Researcher: How does a small protein grip a surface where greasy side chains lie among charged ones? Covering the first sheds water, but burying the second without partners is costly. That is the problem at this site on hydroxybutyryl-CoA dehydrogenase from Azotobacter.

The target sequence is: MTSPCIAILGSGSMGVGIATHLARHGHEVLLIYPSMEQLAEVLAMARSILAGLVEAGRFAPEQVAATLARLRTSTRLKDVAGVRLLIETLPERIELKRALYAELERIVDAEAVIASDTGGLSPERLAEGMRHPGRLLIAHFRSPPHRVPLVAVVAGRQTRSEHLAYVRTLLAGTNLEVVVVPDGAADCLSPGPARSREWRAEPERPAK

The starting minibinder, 75 residues long, is: MSRGLGTFSLELFIKKKSSGSFRFKVFLEFKSDDESSFLEVDVEEKGISEEEIEERASDPSSAIWFVVWLFSKEE

This is the structural model for those sequences.
Amino acid sequence: MTSPCIAILGSGSMGVGIATHLARHGHEVLLIYPSMEQLAEVLAMARSILAGLVEAGRFAPEQVAATLARLRTSTRLKDVAGVRLLIETLPERIELKRALYAELERIVDAEAVIASDTGGLSPERLAEGMRHPGRLLIAHFRSPPHRVPLVAVVAGRQTRSEHLAYVRTLLAGTNLEVVVVPDGAADCLSPGPARSREWRAEPERPAK
Amino acid sequence: MSRGLGTFSLELFIKKKSSGSFRFKVFLEFKSDDESSFLEVDVEEKGISEEEIEERASDPSSAIWFVVWLFSKEE
């Protein structure tokens, strides 16, 4: 199946939180991870997230079923064919991410965007060796992503401006405060209610 | 092989233990014009069958995806 949707690579609390957030705002989301055992818990985790939002008065209970219907899961990497945006929340190992991106580039269209949730790896290092390095950027969410309305977006020198604009527009449309920051500054932002804050530039600060 | 593109090599070693579990050693190397790097994973897993291993290691995309799973077990 090659429906246009957003893919989340990862099935932990971060990945499910991002997926649920996007789905409650109308996006079709494919959660992909290699473990059927892990994926079996995804819908229960998403339901728990939505129940918490309903209890807090932040989500209409009659929209729960429709939101869950927008979440799909798969163990097969090739099922990301046709996806326009991939958000990767896998372990913080550069070698693993680079090898994965090489395989993803064989599956997805040249226009597909790969956004890593990393807070500690630079977009320059992540994009090294890619066929289309302009597709790579960072979208660093805060935990838990379904309650903290801040995402830091980091572009590398090669990141195409149209991909950056696409991601900014998409994420801002889900009521996230989207802040574009230099490499290494993503963890310094303070979350704000419904408003982005201007971050203080510290270009020589170490990446985390 | 094009210069400027990254390439990876993956070696997966599998040993069936007498207990019925499997030990996996993975050597993943990534190489590009300006950088090379190396990842090693050494994991024992009891919840996988020979048929599943064969399916997951059947092609490069499946194999790297299998390595993602193995790495999650190391944690």

Modeller: All structures and binding outcomes here are computed predictions, not measurements. The binder's second helix lies against target P34, L77 and L100, while its strands and loops reach target E95, R98 and E128.

Researcher: Take binder mutations F8N+F38S. F8 rests on target A99, A102 and E103, and F38 grazes target E95. How does this mutant fare?

Modeller: It is predicted to fare better, and becomes the parent sequence. N8 keeps only target A99, S38 still grazes E95, and binder S37 gains a hydrogen bond to E95. Polar residues may suit these acidic surroundings, though neither mutation can be credited alone.

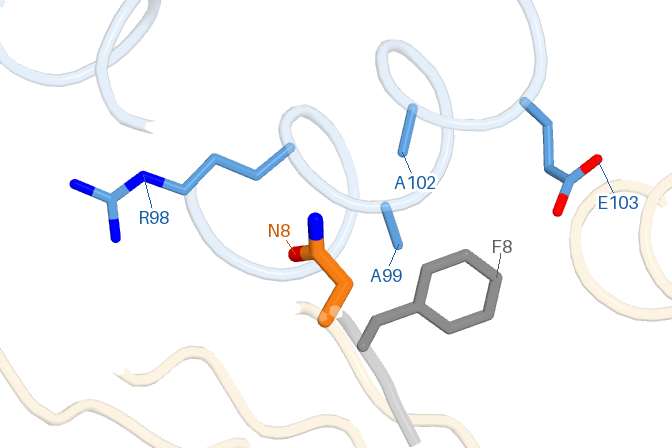
F8N beside target R98, A99, A102 and E103, with the old side chain gray, the new one orange and target residues blue. Throughout, dashed lines are the polar contacts of just the one model drawn; only those that persist from model to model count as bonds in the text.

Researcher: In D34K+A63F, neither original residue has a steady target contact. Is this the better binder?

Modeller: Yes, it is predicted better, and both mutations carry forward. K34 lies against target E128, while F63 makes no lasting contact. Replacing an acid with a base near that glutamate plausibly helps.

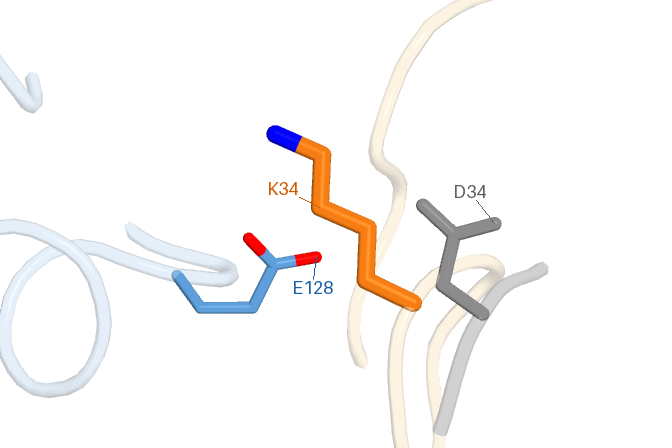
D34K with target E128.

Researcher: Next is L39Y+P60Y. L39 sits against target R93 and E95, and P60 brushes target E103. Does binding rise?

Modeller: No, predicted binding falls. Y39 adds a hydrogen bond to target R93 and Y60 leans on E103, but binder S61 loses its hold on target L77 and E103. The bulky rings may displace a neighbour.

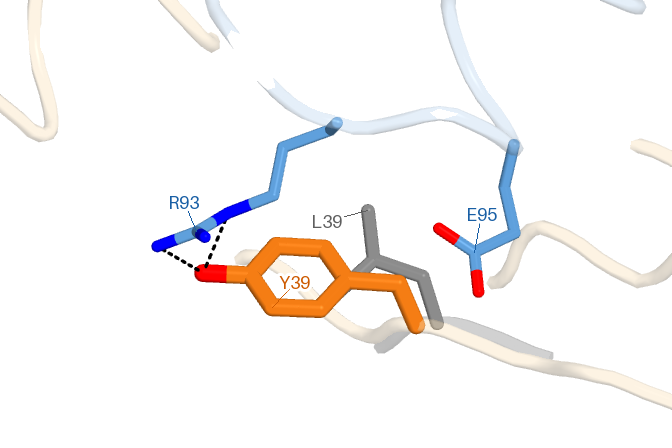
L39Y with target R93 and E95.

Researcher: Consider K34L+S61V. K34 touches target E128, and S61 meets target L77, K78 and E103. Does affinity gain or lose?

Modeller: Predicted affinity drops sharply. No reliable pose emerges, so new contacts cannot be described. Both mutations put greasy groups beside charges, which may be the cost.

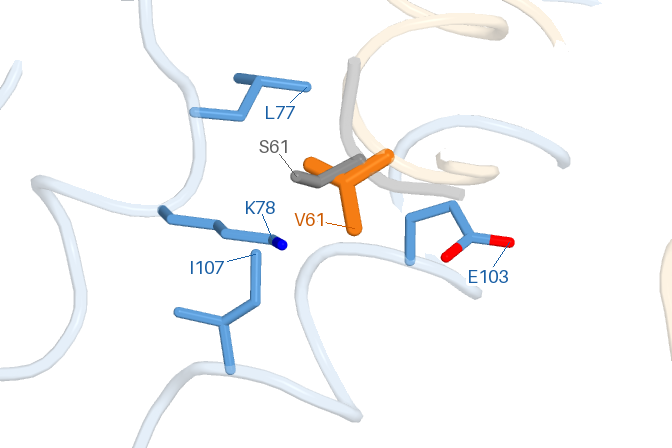
S61V among target L77, K78, E103 and I107.

Researcher: In G4Q+R56H, G4 skims target E128 and G129, and R56 hydrogen-bonds to the backbone of target P34. How does it compare?

Modeller: It fares far worse in the prediction. Neither new residue holds the target, and binder E35 loses its salt bridge to target R98. Histidine is probably too short to replace arginine, though Q4 may contribute.

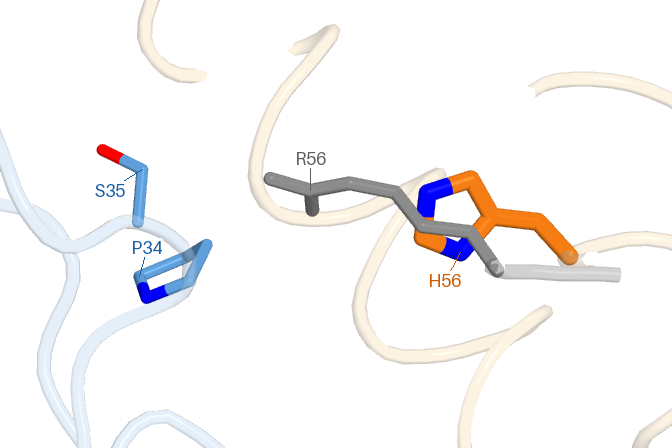
R56H near target P34 and S35.

Researcher: K34R+E35P changes the loop where K34 touches target E128 and E35 forms salt bridges with target R98 and R125. Is it a better binder?

Modeller: No, it is predicted far worse. The pose shifts, both positions disengage, and binder F30 and S32 let go of target E128. Proline cannot pair with the arginines and may distort the loop.

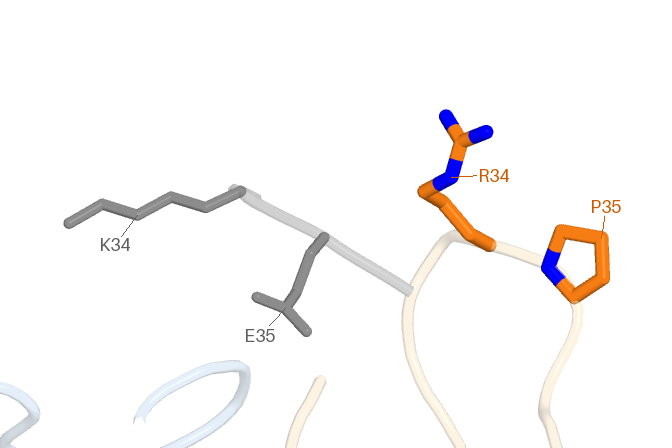
K34R+E35P, with the old binder laid onto the new pose.

Researcher: What about L28R+L39D? These strand leucines cover target R93, E95 and L96. Does binding rise?

Modeller: No, computed binding falls steeply. R28 forms a salt bridge with target E95, but D39 hardly reaches R93, the pose moves, and binder F30 leaves target R98 and E128. The new charge pair apparently cannot replace nonpolar packing.

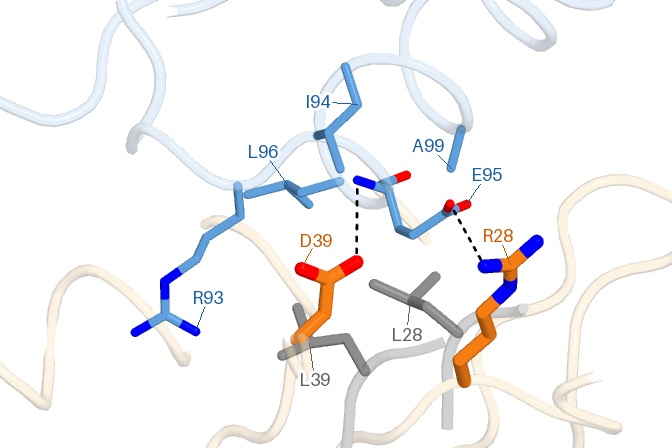
L28R+L39D with target R93, E95 and L96.

Researcher: W69F+F71L alters the second helix, where W69 rests on target P34 and F71 on target R93 and L96. What happens to affinity?

Modeller: It is expected to lose a great deal, and the binder has no dependable placement. Both side chains shrink, perhaps leaving too little surface to anchor the helix.

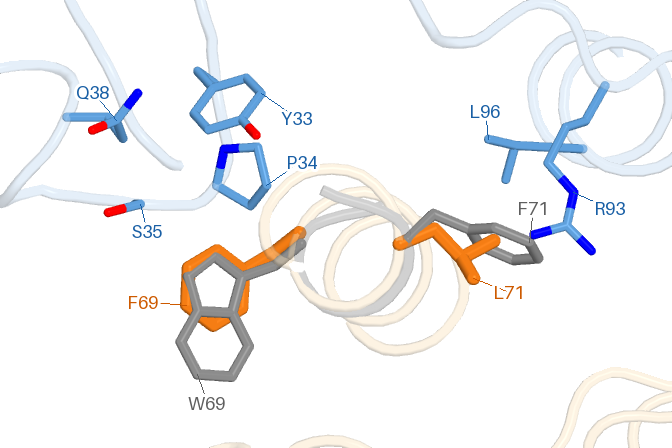
W69F+F71L with target P34, R93 and L96.

Researcher: In S38E+W69F, S38 only grazes target E95, and W69 again starts on target P34. How does this fare?

Modeller: Far worse by prediction, with no trustworthy pose. The shared W69F casts suspicion on losing tryptophan, but E38 could also repel target E95.

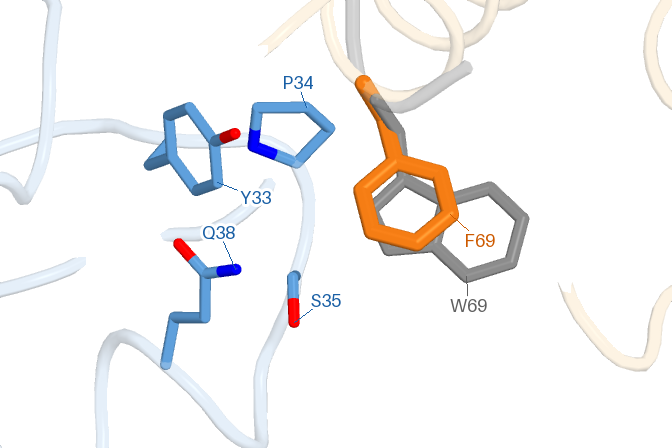
W69F near target Y33, P34, S35 and Q38.

Researcher: Take S18P+S62D+E74S. S18 and S62 have no steady target contact, and E74 brushes target R93. Is this the better binder?

Modeller: Yes, it is predicted better and becomes the parent sequence. D62 forms a salt bridge with target R76 and a hydrogen bond to the backbone of L77. Binder D59 switches from target K78 to R76, and binder L39 picks up target L96. P18 and S74 stay clear of the target, so D62 is the likeliest contributor, though it is not isolated.

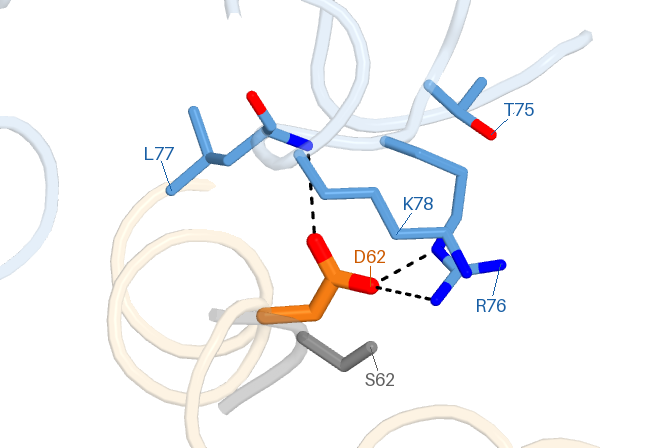
S62D with target T75, R76, L77 and K78.

Researcher: With S9D+W69Y, S9 has no steady target contact and W69 covers target P34. Does binding rise?

Modeller: No, modelled binding falls a long way. Y69 touches target P34 and S35, and D9 stays out of contact, but binder S37 loses target R98 and binder L39 loses target L96. Tryptophan's larger ring may seat the helix better, although D9 could disturb its own strand.

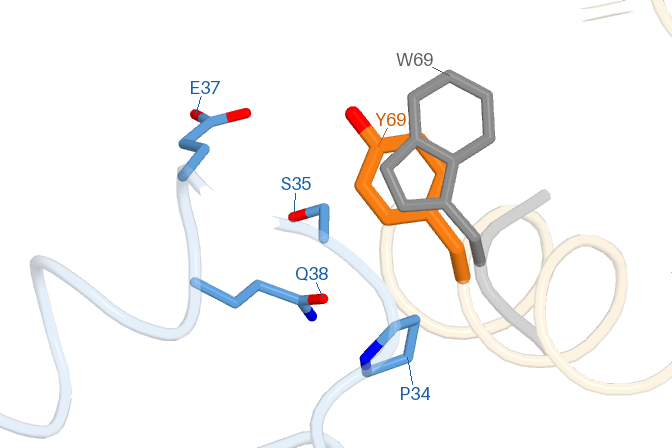
W69Y with target P34, S35, E37 and Q38.

Researcher: In S37T+R56T, S37 touches target E95 and hydrogen-bonds to R98, while R56 bonds to the target's P34 backbone. Is affinity gained or lost?

Modeller: Much predicted affinity is lost. The pose shifts, T37 bonds to target R93 instead, T56 disengages, and binder D59 loses its bridge to target R76. As with histidine, a shorter residue at 56 seems unable to reach, though T37 may share responsibility.

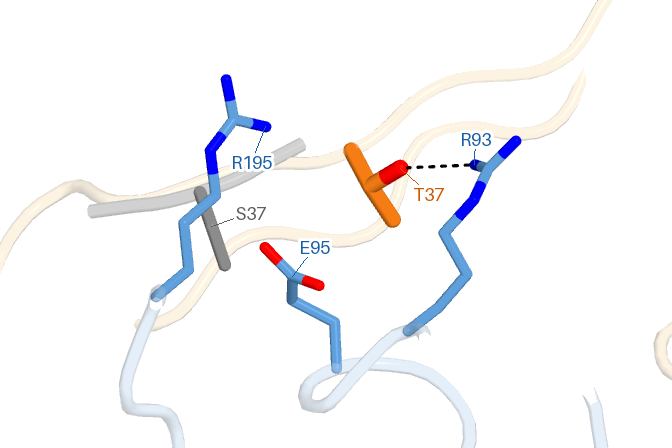
S37T with target R93, E95 and R195, the old binder laid onto the new pose.

Researcher: For I64T+E75Q, I64 nestles against target A99, L100 and E103, and E75 has no steady contact. How does it fare?

Modeller: It is predicted to fare worse. T64 keeps target A99 and E103 but loses L100, and Q75 remains unengaged. The smaller, polar threonine probably covers that nonpolar patch less well.

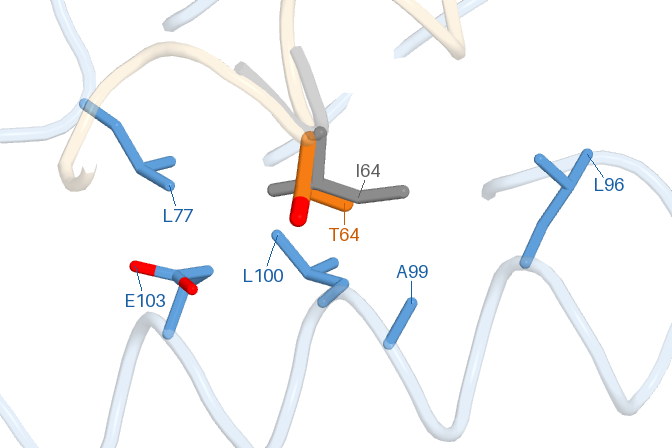
I64T with target A99, L100 and E103.

Researcher: G4K+T7Y+E52D changes residues with no steady target contact. Is it the better binder?

Modeller: No, it is predicted far worse. The new residues also stay unengaged, while binder F30, S37 and L39 lose target G129, R98 and L96, respectively. The contacts do not explain why.

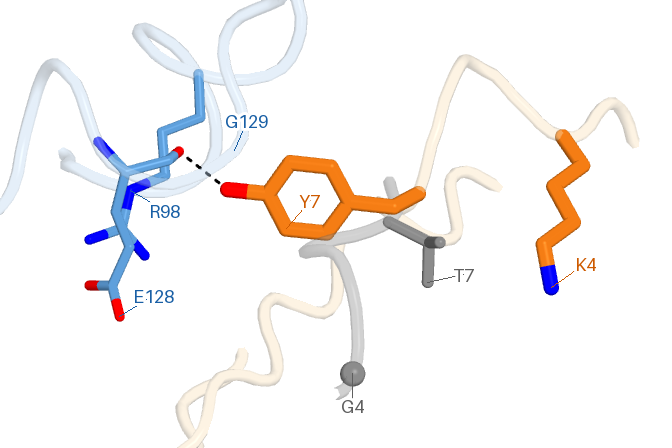
G4K and T7Y near target R98, E128 and G129.

Researcher: In F30T+E35K, F30 lies on target R98, E128 and G129, and E35 pairs with target R98 and R125. Does binding rise?

Modeller: No, predicted binding falls heavily. T30 only grazes target E95, K35 holds nothing, and binder S37 and S38 lose their hydrogen bonds to the target. Removing the ring and placing a positive charge near the arginines probably both hurt.

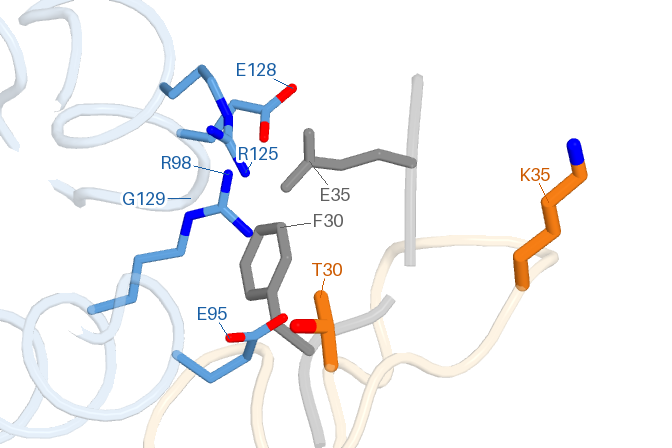
F30T+E35K with target E95, R98, R125, E128 and G129.

Researcher: Which design is best overall?

Modeller: The one combining F8N+F38S, D34K+A63F and S18P+S62D+E74S. It is predicted to bind far better than the start, with a confidently modelled interface.

Its sequence is: MSRGLGTNSLELFIKKKPSGSFRFKVFLEFKSDKESSSLEVDVEEKGISEEEIEERASDPSDFIWFVVWLFSKSE

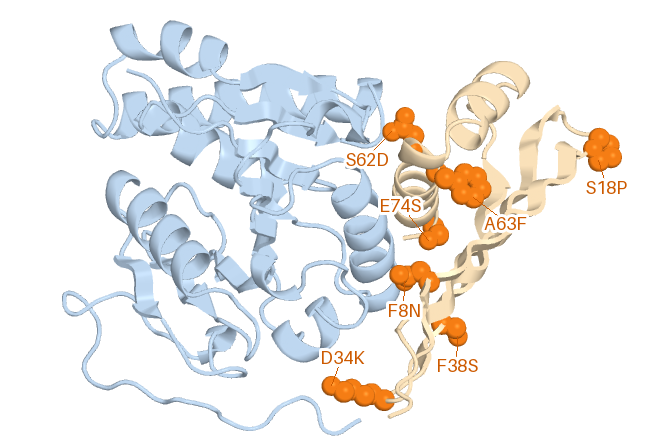
The whole final complex, with the target pale blue, the binder pale orange and side chains that differ from the start as orange spheres.

Researcher: What does this target want from a binder?

Modeller: The predictions favor a nonpolar centre bordered by matched charges. On the binder's second helix, I64, V68, W69 and F71 cover target P34, L90, L96 and L100. Binder W65 reaches widely across target L9, I32, Y33 and L77, though no mutant tests it. On the strands, the predictions favor leucines at 28 and 39 against target E95 and L96, and an aromatic ring at 30 against target R98 and E128.

Around that centre, they favor binder acids at 35, facing target R98 and R125, and at 59 and 62, facing target R76. They also favor lysine at binder position 34 beside target E128, serine at 37 and 61, and a long arginine at 56 reaching the target's P34 backbone.

They disfavor shrinking the large nonpolar residues, charging the strand leucines and removing the acid at 35. Replacing G4 also accompanies large predicted losses, despite its scant contact. Because every mutant changes several residues, each preference remains an inference.